The starting design is a 93-residue minibinder that sits against the Thoeris protein ThsB TIR-like domain-containing protein of Mesangiospermae, whose sequence here may be a single domain. Every structure and every effect on binding described here is a computer prediction, not a measurement.

Target sequence: MENPVKKVLLTSNGDEISQNIAYHLVNRGCRVVLMGEENCLRNVAQEISASLKRNDKIEVVAVDMEDDKEVSFDQAVDKAWRILGNFDAFVHCYTYEGIH

Starting design: RELTVRATRSDDFEAYEIGYGPPEDFEPARELGERLLPAILRKIRESGPSRPSDIDAAEFVAFIERLVRRRLPRLLGEGRRPVEVFIPIFRYR

Folding the sequences together gives this model.
């Protein structure tokens, strides 16, 4: 049986939906790179790693998704590539909060 | 109202969208995610031959959909909408 580990990029703003996705991806054996605001996501990654005892399956790459410089996105992706070695899927998770 | 799933295709990937709410509310989120996607595709193309993704797309998307659905009632009870998850799965064509 040779099922390679799936490599997933996941954007997150630290919300409950994206945290839950990250948790369960790691739990099912994926390697995950969280992309977004560094301080928030380091807390998310630490909690998941501690809960699942899998600190080598989730890592953080800082990127400002509002940046208008293309090179910033290329640099973040290069870092994620060095961590993961390849990409299988990209999961862009966005929870839009409308005010009522 | 319920979660919807739809598929779109391009040359390098199959994309899936999981959303709750009017489709026009998702465009800002999609645009943000799509800013990173060209950089991802450039990196994949520049890195030369590698094993194509063998993710079972239907299974993977269903898995993500269940995770979203599990949390959705809490968000709706707080009046927070919409939820958008955009999932490119990379195929080399």
């Amino acid at each position: 049986m040779e099922n390679p580990v799936k490599k997933v990029l996941l954007t997150s703003n630290g919300d409950e939906i994206s945290q839950n996705i990250a948790y369960h991806l790691v739990n099912r054996g994926c390697r995950v790179v969280l992309m977004g605001e560094e301080n928030c996501l380091r807390n998310v990654a630490q909690e998941i790693s501690a809960s699942l005892k899998r600190n080598d399956k989730i890592e953080v790459v800082a990127v400002d998704m509002e940046d208008d410089k293309e090179v910033s996105f290329d640099q973040a992706v290069d870092k994620a590539w060095r961590i993961l070695g390849n990409f299988d899927a990209f999961v862009h998770c966005y929870t839009y909060e409308g005010i009522h | 109202r319920e979660l919807t799933v739809r598929a779109t295709r391009s040359d390098d990937f199959e994309a899936y969208e999981i959303g709750y709410g009017p489709p026009e509310d998702f465009e800002p989120a999609r645009e943000l995610g799509e800013r990173l996607l060209p950089a991802i595709l450039r990196k994949i193309r520049e890195s030369g031959p590698s094993r194509p993704s063998d993710i079972d797309a239907a299974e993977f998307v269903a898995f993500i959909e269940r995770l979203v659905r599990r949390r959705l009632p809490r968000l709706l009870g707080e009046g927070r909408r919409p939820v958008e998850v955009f999932i490119p799965i990379f195929r080399y064509r």

The binder's third strand runs alongside target residues 88 to 94, joined to them by backbone hydrogen bonds. Its first helix lays L36 and I40 on a nonpolar patch that includes the target's F73, V77 and F90, while R42 and K43 pair with acidic residues nearby. Its second helix covers the target's I21, H24 and L25 with F60, F63, I64 and L67. Each candidate is made from the best design so far, called the parent, and compared with it. All edits are to the binder.

## Candidate 1: I44→L and I64→R

I44, in the first helix, touches target F87, and I64, in the second, rests on target I21. With both replaced, predicted binding is much weaker. No reliable bound arrangement emerges, so there are no new contacts to read. A charge forced against nonpolar I21 is a plausible cause, but the edits are not separated.

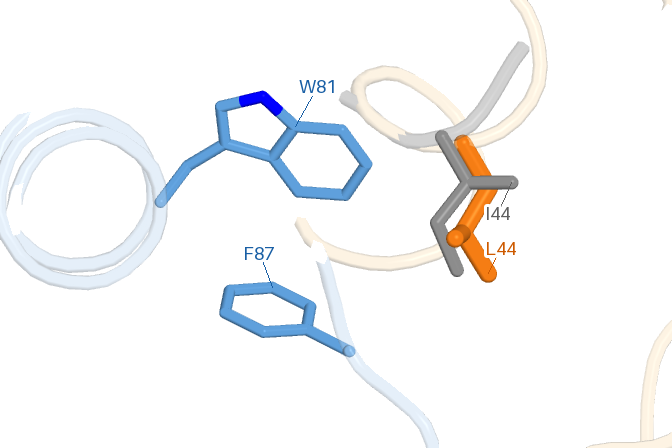
I44→L near target W81 and F87, with the old side chain gray, the new one orange and target residues blue. Only one of the repeated predictions is pictured each time, with dashes for its possible hydrogen bonds; the text counts only contacts that most of the models share.

## Candidate 2: I87→N

I87 lies in the third strand, against target V91. Asparagine here brings a large predicted loss. It finds no lasting partner, the binder shifts, and salt bridges to target K6 and R28 disappear. The nonpolar side chain probably helps seat the strand in a way that a polar amide cannot.

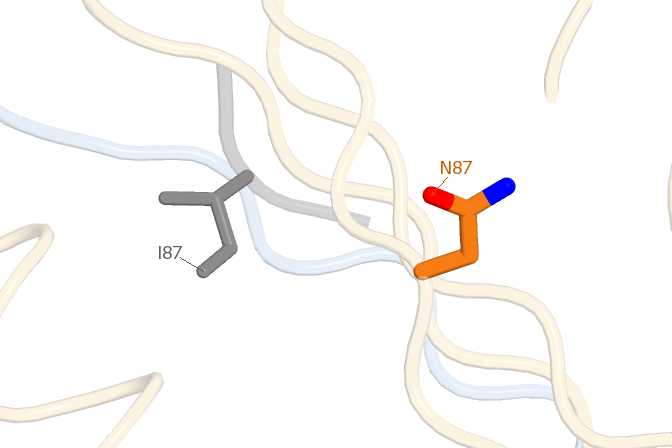
I87→N, with the old binder overlaid on the new pose and no target residue near enough to draw.

## Candidate 3: F86→N

The neighboring F86 meets target H92 with both its ring and a backbone hydrogen bond. The modelled interaction gets much weaker. N86 keeps neither contact, and the binder again moves. Although asparagine has the same backbone groups, strand pairing here seems to need support from the side chain.

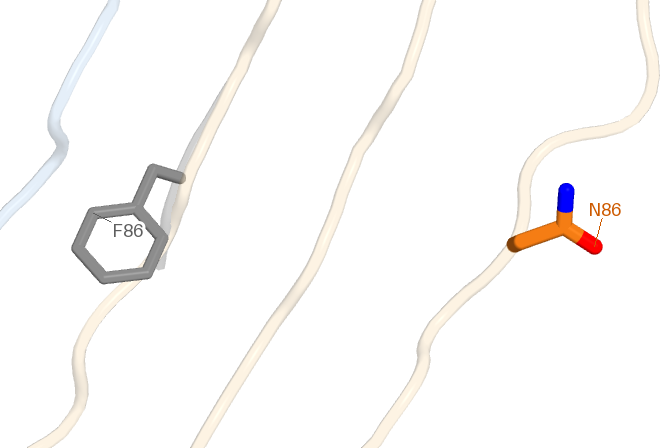
F86→N, with the old binder superposed on the new pose and no target residue within drawing range.

## Candidate 4: V83→I

V83, early in the third strand, only grazes target Y94 and T95. Adding one carbon is predicted to be harmless but no real help, and the parent stays. I83 reaches target I17, and binder R81 meets target I99. These added contacts apparently contribute little.

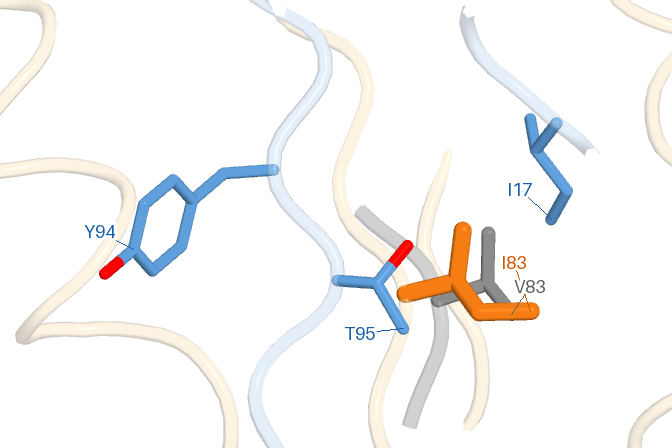
V83→I with target I17, Y94 and T95.

## Candidate 5: K43→R and F86→W

K43, in the first helix, lies across target V77 and W81 and forms a salt bridge with D78. F86 holds target H92. This candidate outperforms the parent in silico, and both edits are carried forward.

R43 keeps the nonpolar contacts and bridges both target D74 and D78, as its broad guanidinium group allows. W86 retains the hold on target H92, and its larger ring also reaches target F90. Either change could explain the gain, and this pair alone cannot divide the credit.

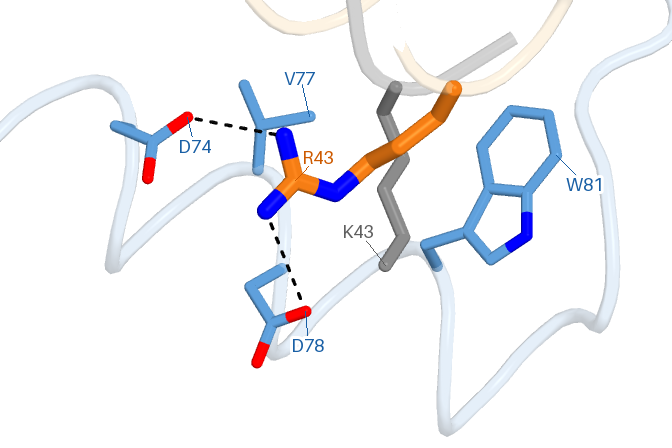
K43→R with target D74, V77, D78 and W81.

## Candidate 6: E59→F and Y92→I

E59, in the second helix, pairs with target R28. Y92, in the terminal loop, touches target W81, N86 and F87 and hydrogen-bonds to the F87 backbone. The result is a large predicted loss. F59 merely brushes target N3, P4 and R28, while I92 makes no persistent contact. Both edits give up a polar interaction with little in return, so both may contribute.

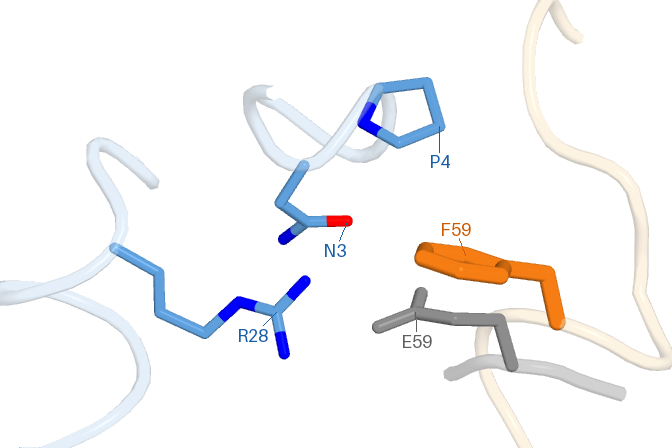
E59→F with target N3, P4 and R28.

## Candidate 7: P82→A

In the current parent, P82 sits in the loop before the third strand and scarcely reaches target T95. With alanine, predicted binding is stronger, and this candidate becomes the parent. A82 itself only skims target Y96. Farther away, binder I64 gains target L25, and binder F90 gains contact with target A89 and a backbone hydrogen bond to D88. Releasing proline's constraint may let the strand settle better.

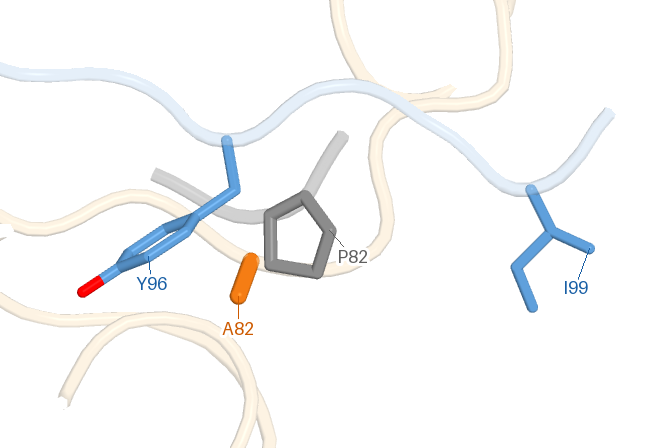
P82→A with target Y96 and I99.

## Candidate 8: P52→R and R74→E

Loop residue P52 has a glancing contact with target N3, while R74, in the second helix, forms a salt bridge with target E16. The pair underperforms in silico and is dropped. Neither new side chain engages the target consistently. Reversing the charge beside E16 is a likely cost, though the loop edit may share the blame.

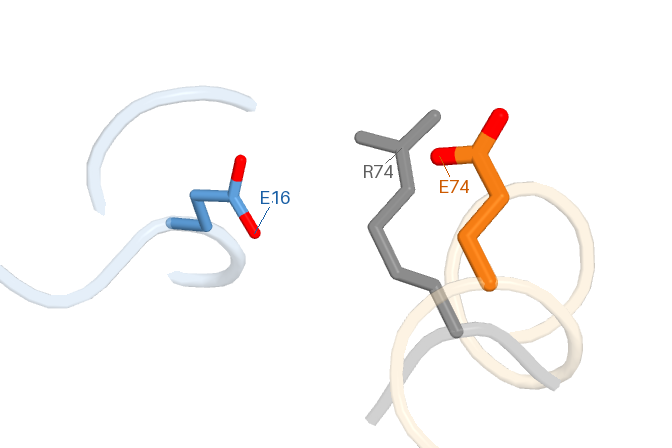
R74→E with target E16.

## Candidate 9: R43→Y and I89→F

R43 bridges target D74 and D78, and I89, in the third strand, touches target A89. Predicted binding is much weaker. Y43 still lies on target V77 and W81 and hydrogen-bonds to D78, but cannot form salt bridges. F89 loses its hold on the target. Lost charge and a poorly fitting ring are both plausible causes.

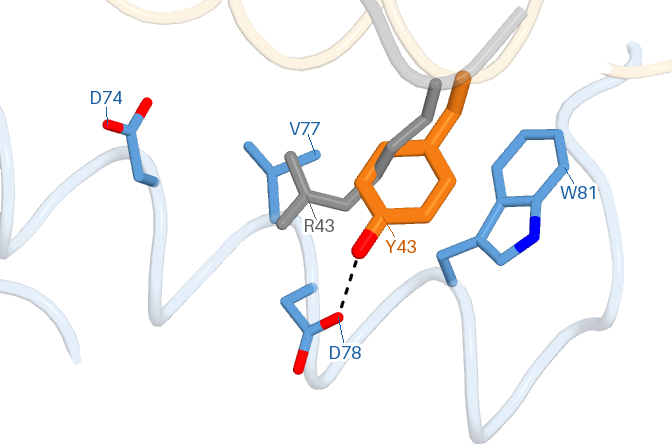
R43→Y with target D74, V77, D78 and W81.

## Candidate 10: P88→A

P88, in the third strand, sits against target F90 and shares a backbone hydrogen bond with it. The edit is predicted to be harmful. A88 preserves both interactions, so the local contacts do not explain the result. Elsewhere, binder R43 loses its bridge to target D74, which hints that proline's shape helps position the wider interface.

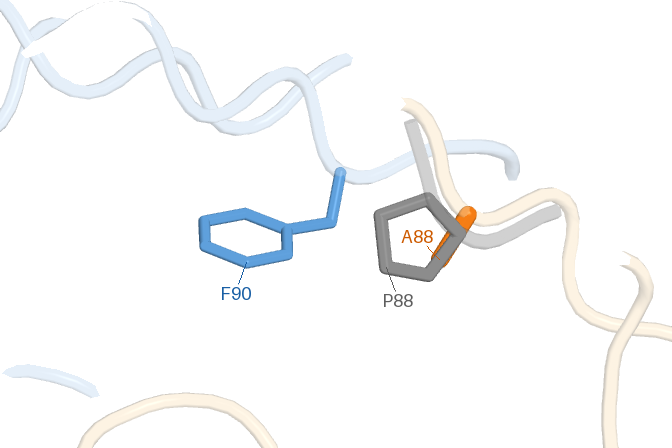
P88→A with target F90.

## Candidate 11: R35→Y

R35, in the first helix, leans on target F73 and hydrogen-bonds to the backbone of D67. With tyrosine, the modelled interaction gets weaker. Y35 bonds instead to the backbone of target D68 and touches E70 and F73, while binder A29 loses its bond to target H92. A flexible, positive side chain probably suits this acidic stretch better than a rigid ring.

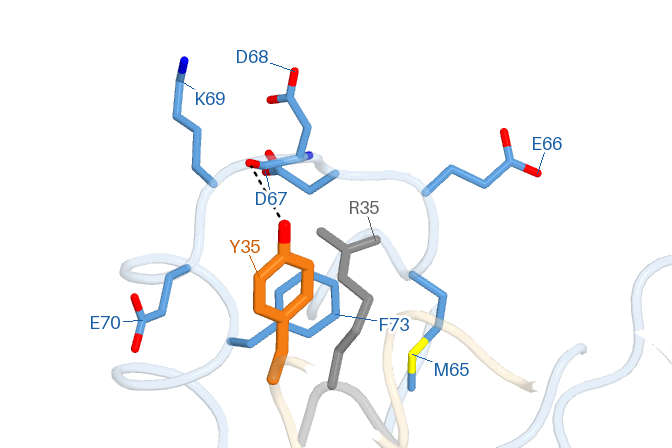
R35→Y with target residues M65 through E70 and F73.

## Candidate 12: F90→K

The binder's F90, late in the third strand, nestles among target F87, A89 and F90 and pairs with the backbone of D88. Lysine produces a predicted loss. K90 maintains none of these contacts, probably because a charged tip is poorly accommodated on so nonpolar a surface.

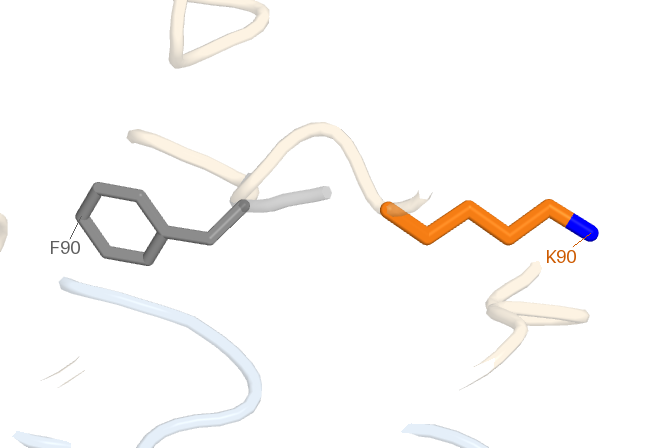
F90→K, with the old binder overlaid on the new pose and no target residue close enough to show.

## Candidate 13: F26→E and F90→I

F26, in the first helix, lightly brushes target Y96, and binder F90 occupies the cluster of target F87, A89 and F90. This candidate underperforms by a wide margin in silico. E26 remains peripheral. I90 keeps the backbone bond to target D88 but loses the ring's contacts. Nonpolar character alone may be insufficient at position 90, although the effect of E26 cannot be separated.

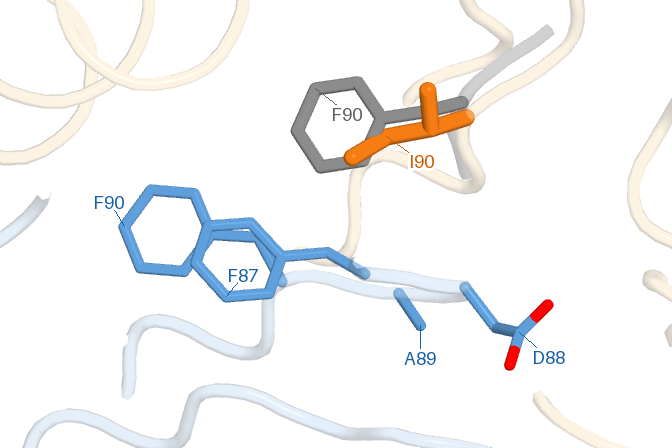
F90→I with target F87, D88, A89 and F90.

## Candidate 14: R43→M

R43 spans target V77 and W81 while pairing with D74 and D78. Predicted binding is weaker with methionine. Of those partners, M43 retains only W81. Since methionine is long and flexible but uncharged, this single edit suggests that arginine's charged end matters here.

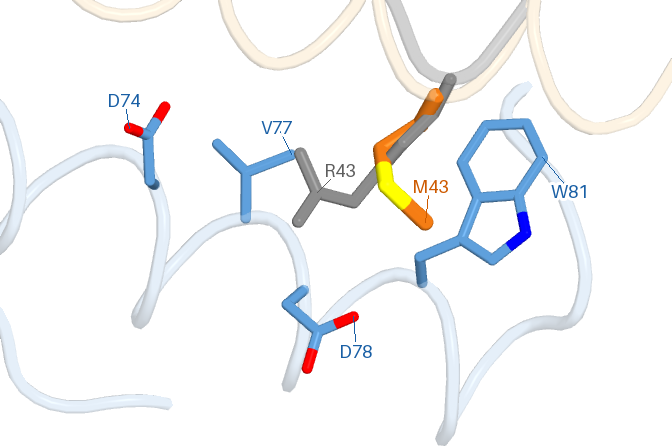
R43→M with target D74, V77, D78 and W81.

## Candidate 15: A29→S and A82→P

A29, in the first helix, touches target Y94 and Y96, and its backbone bonds to target H92. A82 lies at the fringe of target Y96. Together the edits are predicted to be harmful. S29 keeps the H92 bond but trades its snug fit against the tyrosines for a hydrogen bond to the Y96 backbone. P82 has no stable partner. Restoring proline undoes an earlier predicted gain, so serine need not be responsible.

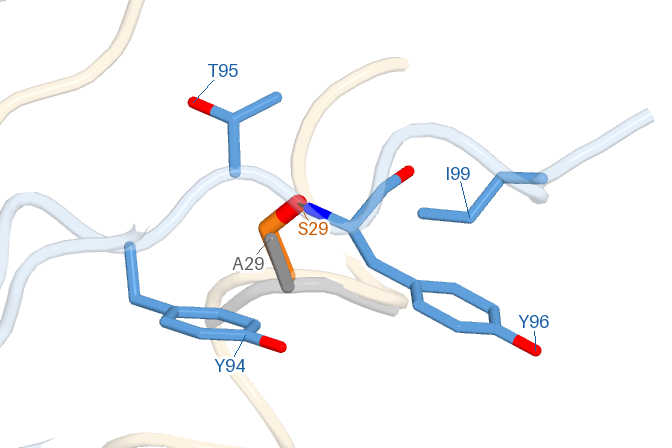
A29→S with target Y94, T95, Y96 and I99.

## Candidate 16: I55→L and P88→E

Loop residue I55 makes only faint contact with target N3, P4, V5 and D88, while P88 pairs with target F90. The modelled interaction gets weaker. L55 now rests against target K6 and D88, and E88 keeps proline's contacts, but binder W86 loses target F90. Removing proline may again be the cost, though the paired edits leave that uncertain.

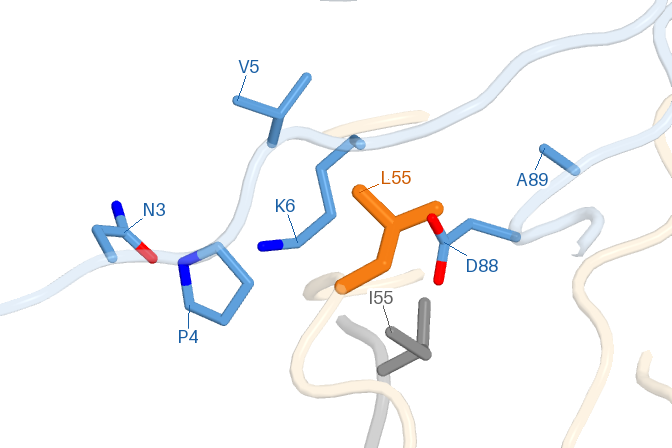
I55→L with target residues N3 through K6, D88 and A89.

## Candidate 17: W86→F

W86 touches target F90 and H92 and bonds to the H92 backbone. Returning it to phenylalanine gives a predicted loss. F86 keeps both interactions with H92 but no longer reaches target F90. This reversal isolates a predicted benefit of tryptophan, most likely its wider ring, while leaving open how much K43→R adds.

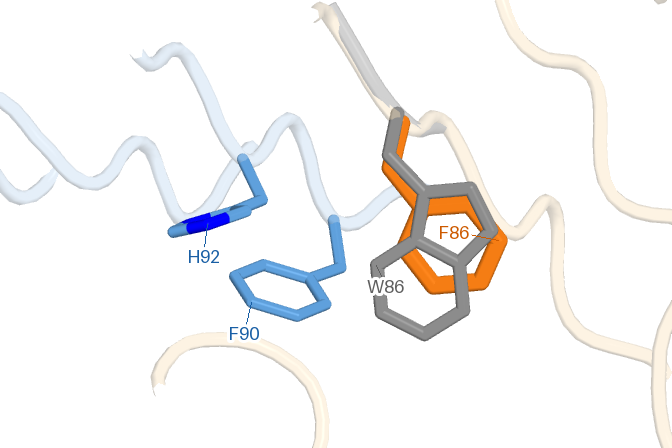
W86→F with target F90 and H92.

## Candidate 18: L32→V

L32, in the first helix, lies against target M65. The valine version underperforms in silico. V32 still touches M65, so the contacts offer no clear explanation. Valine's shorter reach or its lower preference for helices may be involved.

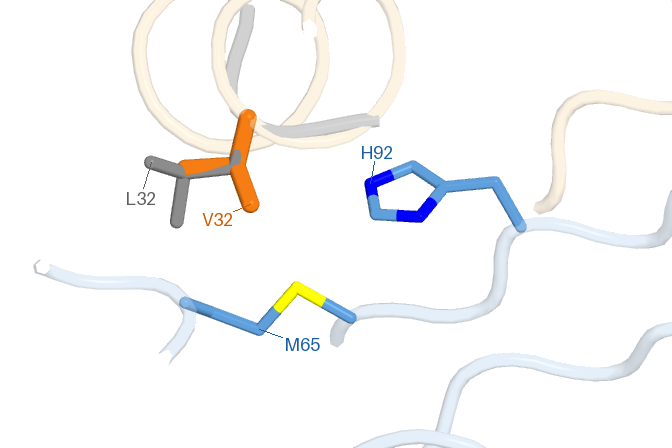
L32→V with target M65 and H92.

## Candidate 19: I44→V

In this parent, I44 contacts target W81 from the first helix. Removing one carbon leaves predicted binding about the same, and the parent is kept. V44 still meets W81, which suggests that a smaller branched side chain is enough here.

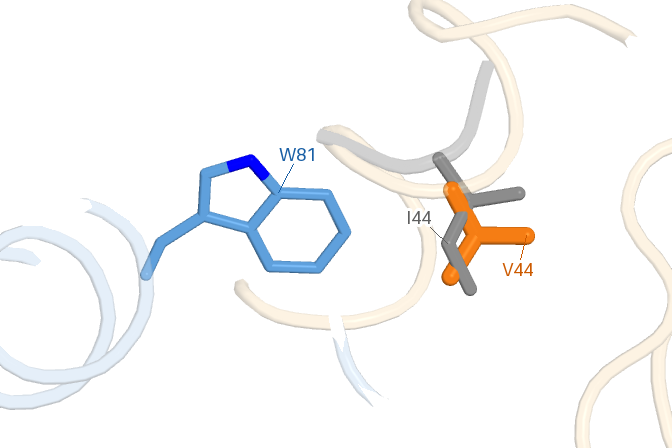
I44→V with target W81.

## The resulting design

The best design overall is candidate 7, which carries K43→R, P82→A and F86→W. Its predicted binding is much stronger than that of the starting design, and its interface is modelled with confidence.

Final sequence: RELTVRATRSDDFEAYEIGYGPPEDFEPARELGERLLPAILRRIRESGPSRPSDIDAAEFVAFIERLVRRRLPRLLGEGRRAVEVWIPIFRYR

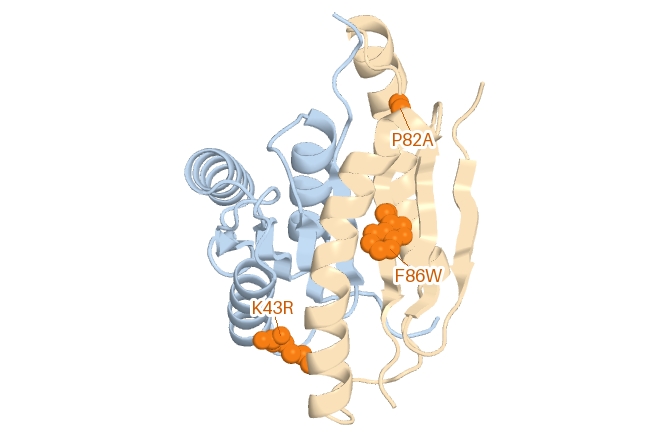
The whole final complex, with the target pale blue, the binder pale orange and side chains that differ from the start as orange spheres.

## What the target wants from a binder

The predictions favor a paired strand whose backbone bonds are supported by well-fitted side chains. On the binder, that means tryptophan at 86 to span target F90 and H92, nonpolar isoleucine at 87 against target V91, proline at 88, and phenylalanine at 90 among target F87, A89 and F90. Proline's value depends on its place, since alanine is preferred at loop position 82.

In the first helix, the predictions favor arginine at 43 to reach target D74 and D78, arginine at 35 beside the acidic loop, and leucine over valine at 32. Positions 44 and 83 accept either isoleucine or valine. Paired edits give less certain support for keeping the binder's I64, I89 and Y92, along with its salt bridges from E59 to target R28 and from R74 to target E16.

The changes to avoid are polar side chains at the strand's nonpolar contacts and the removal or reversal of a charge that has a partner on the target. A larger ring is favored where it extends the contacts already present, as at position 86, and an added contact alone does not ensure a predicted gain.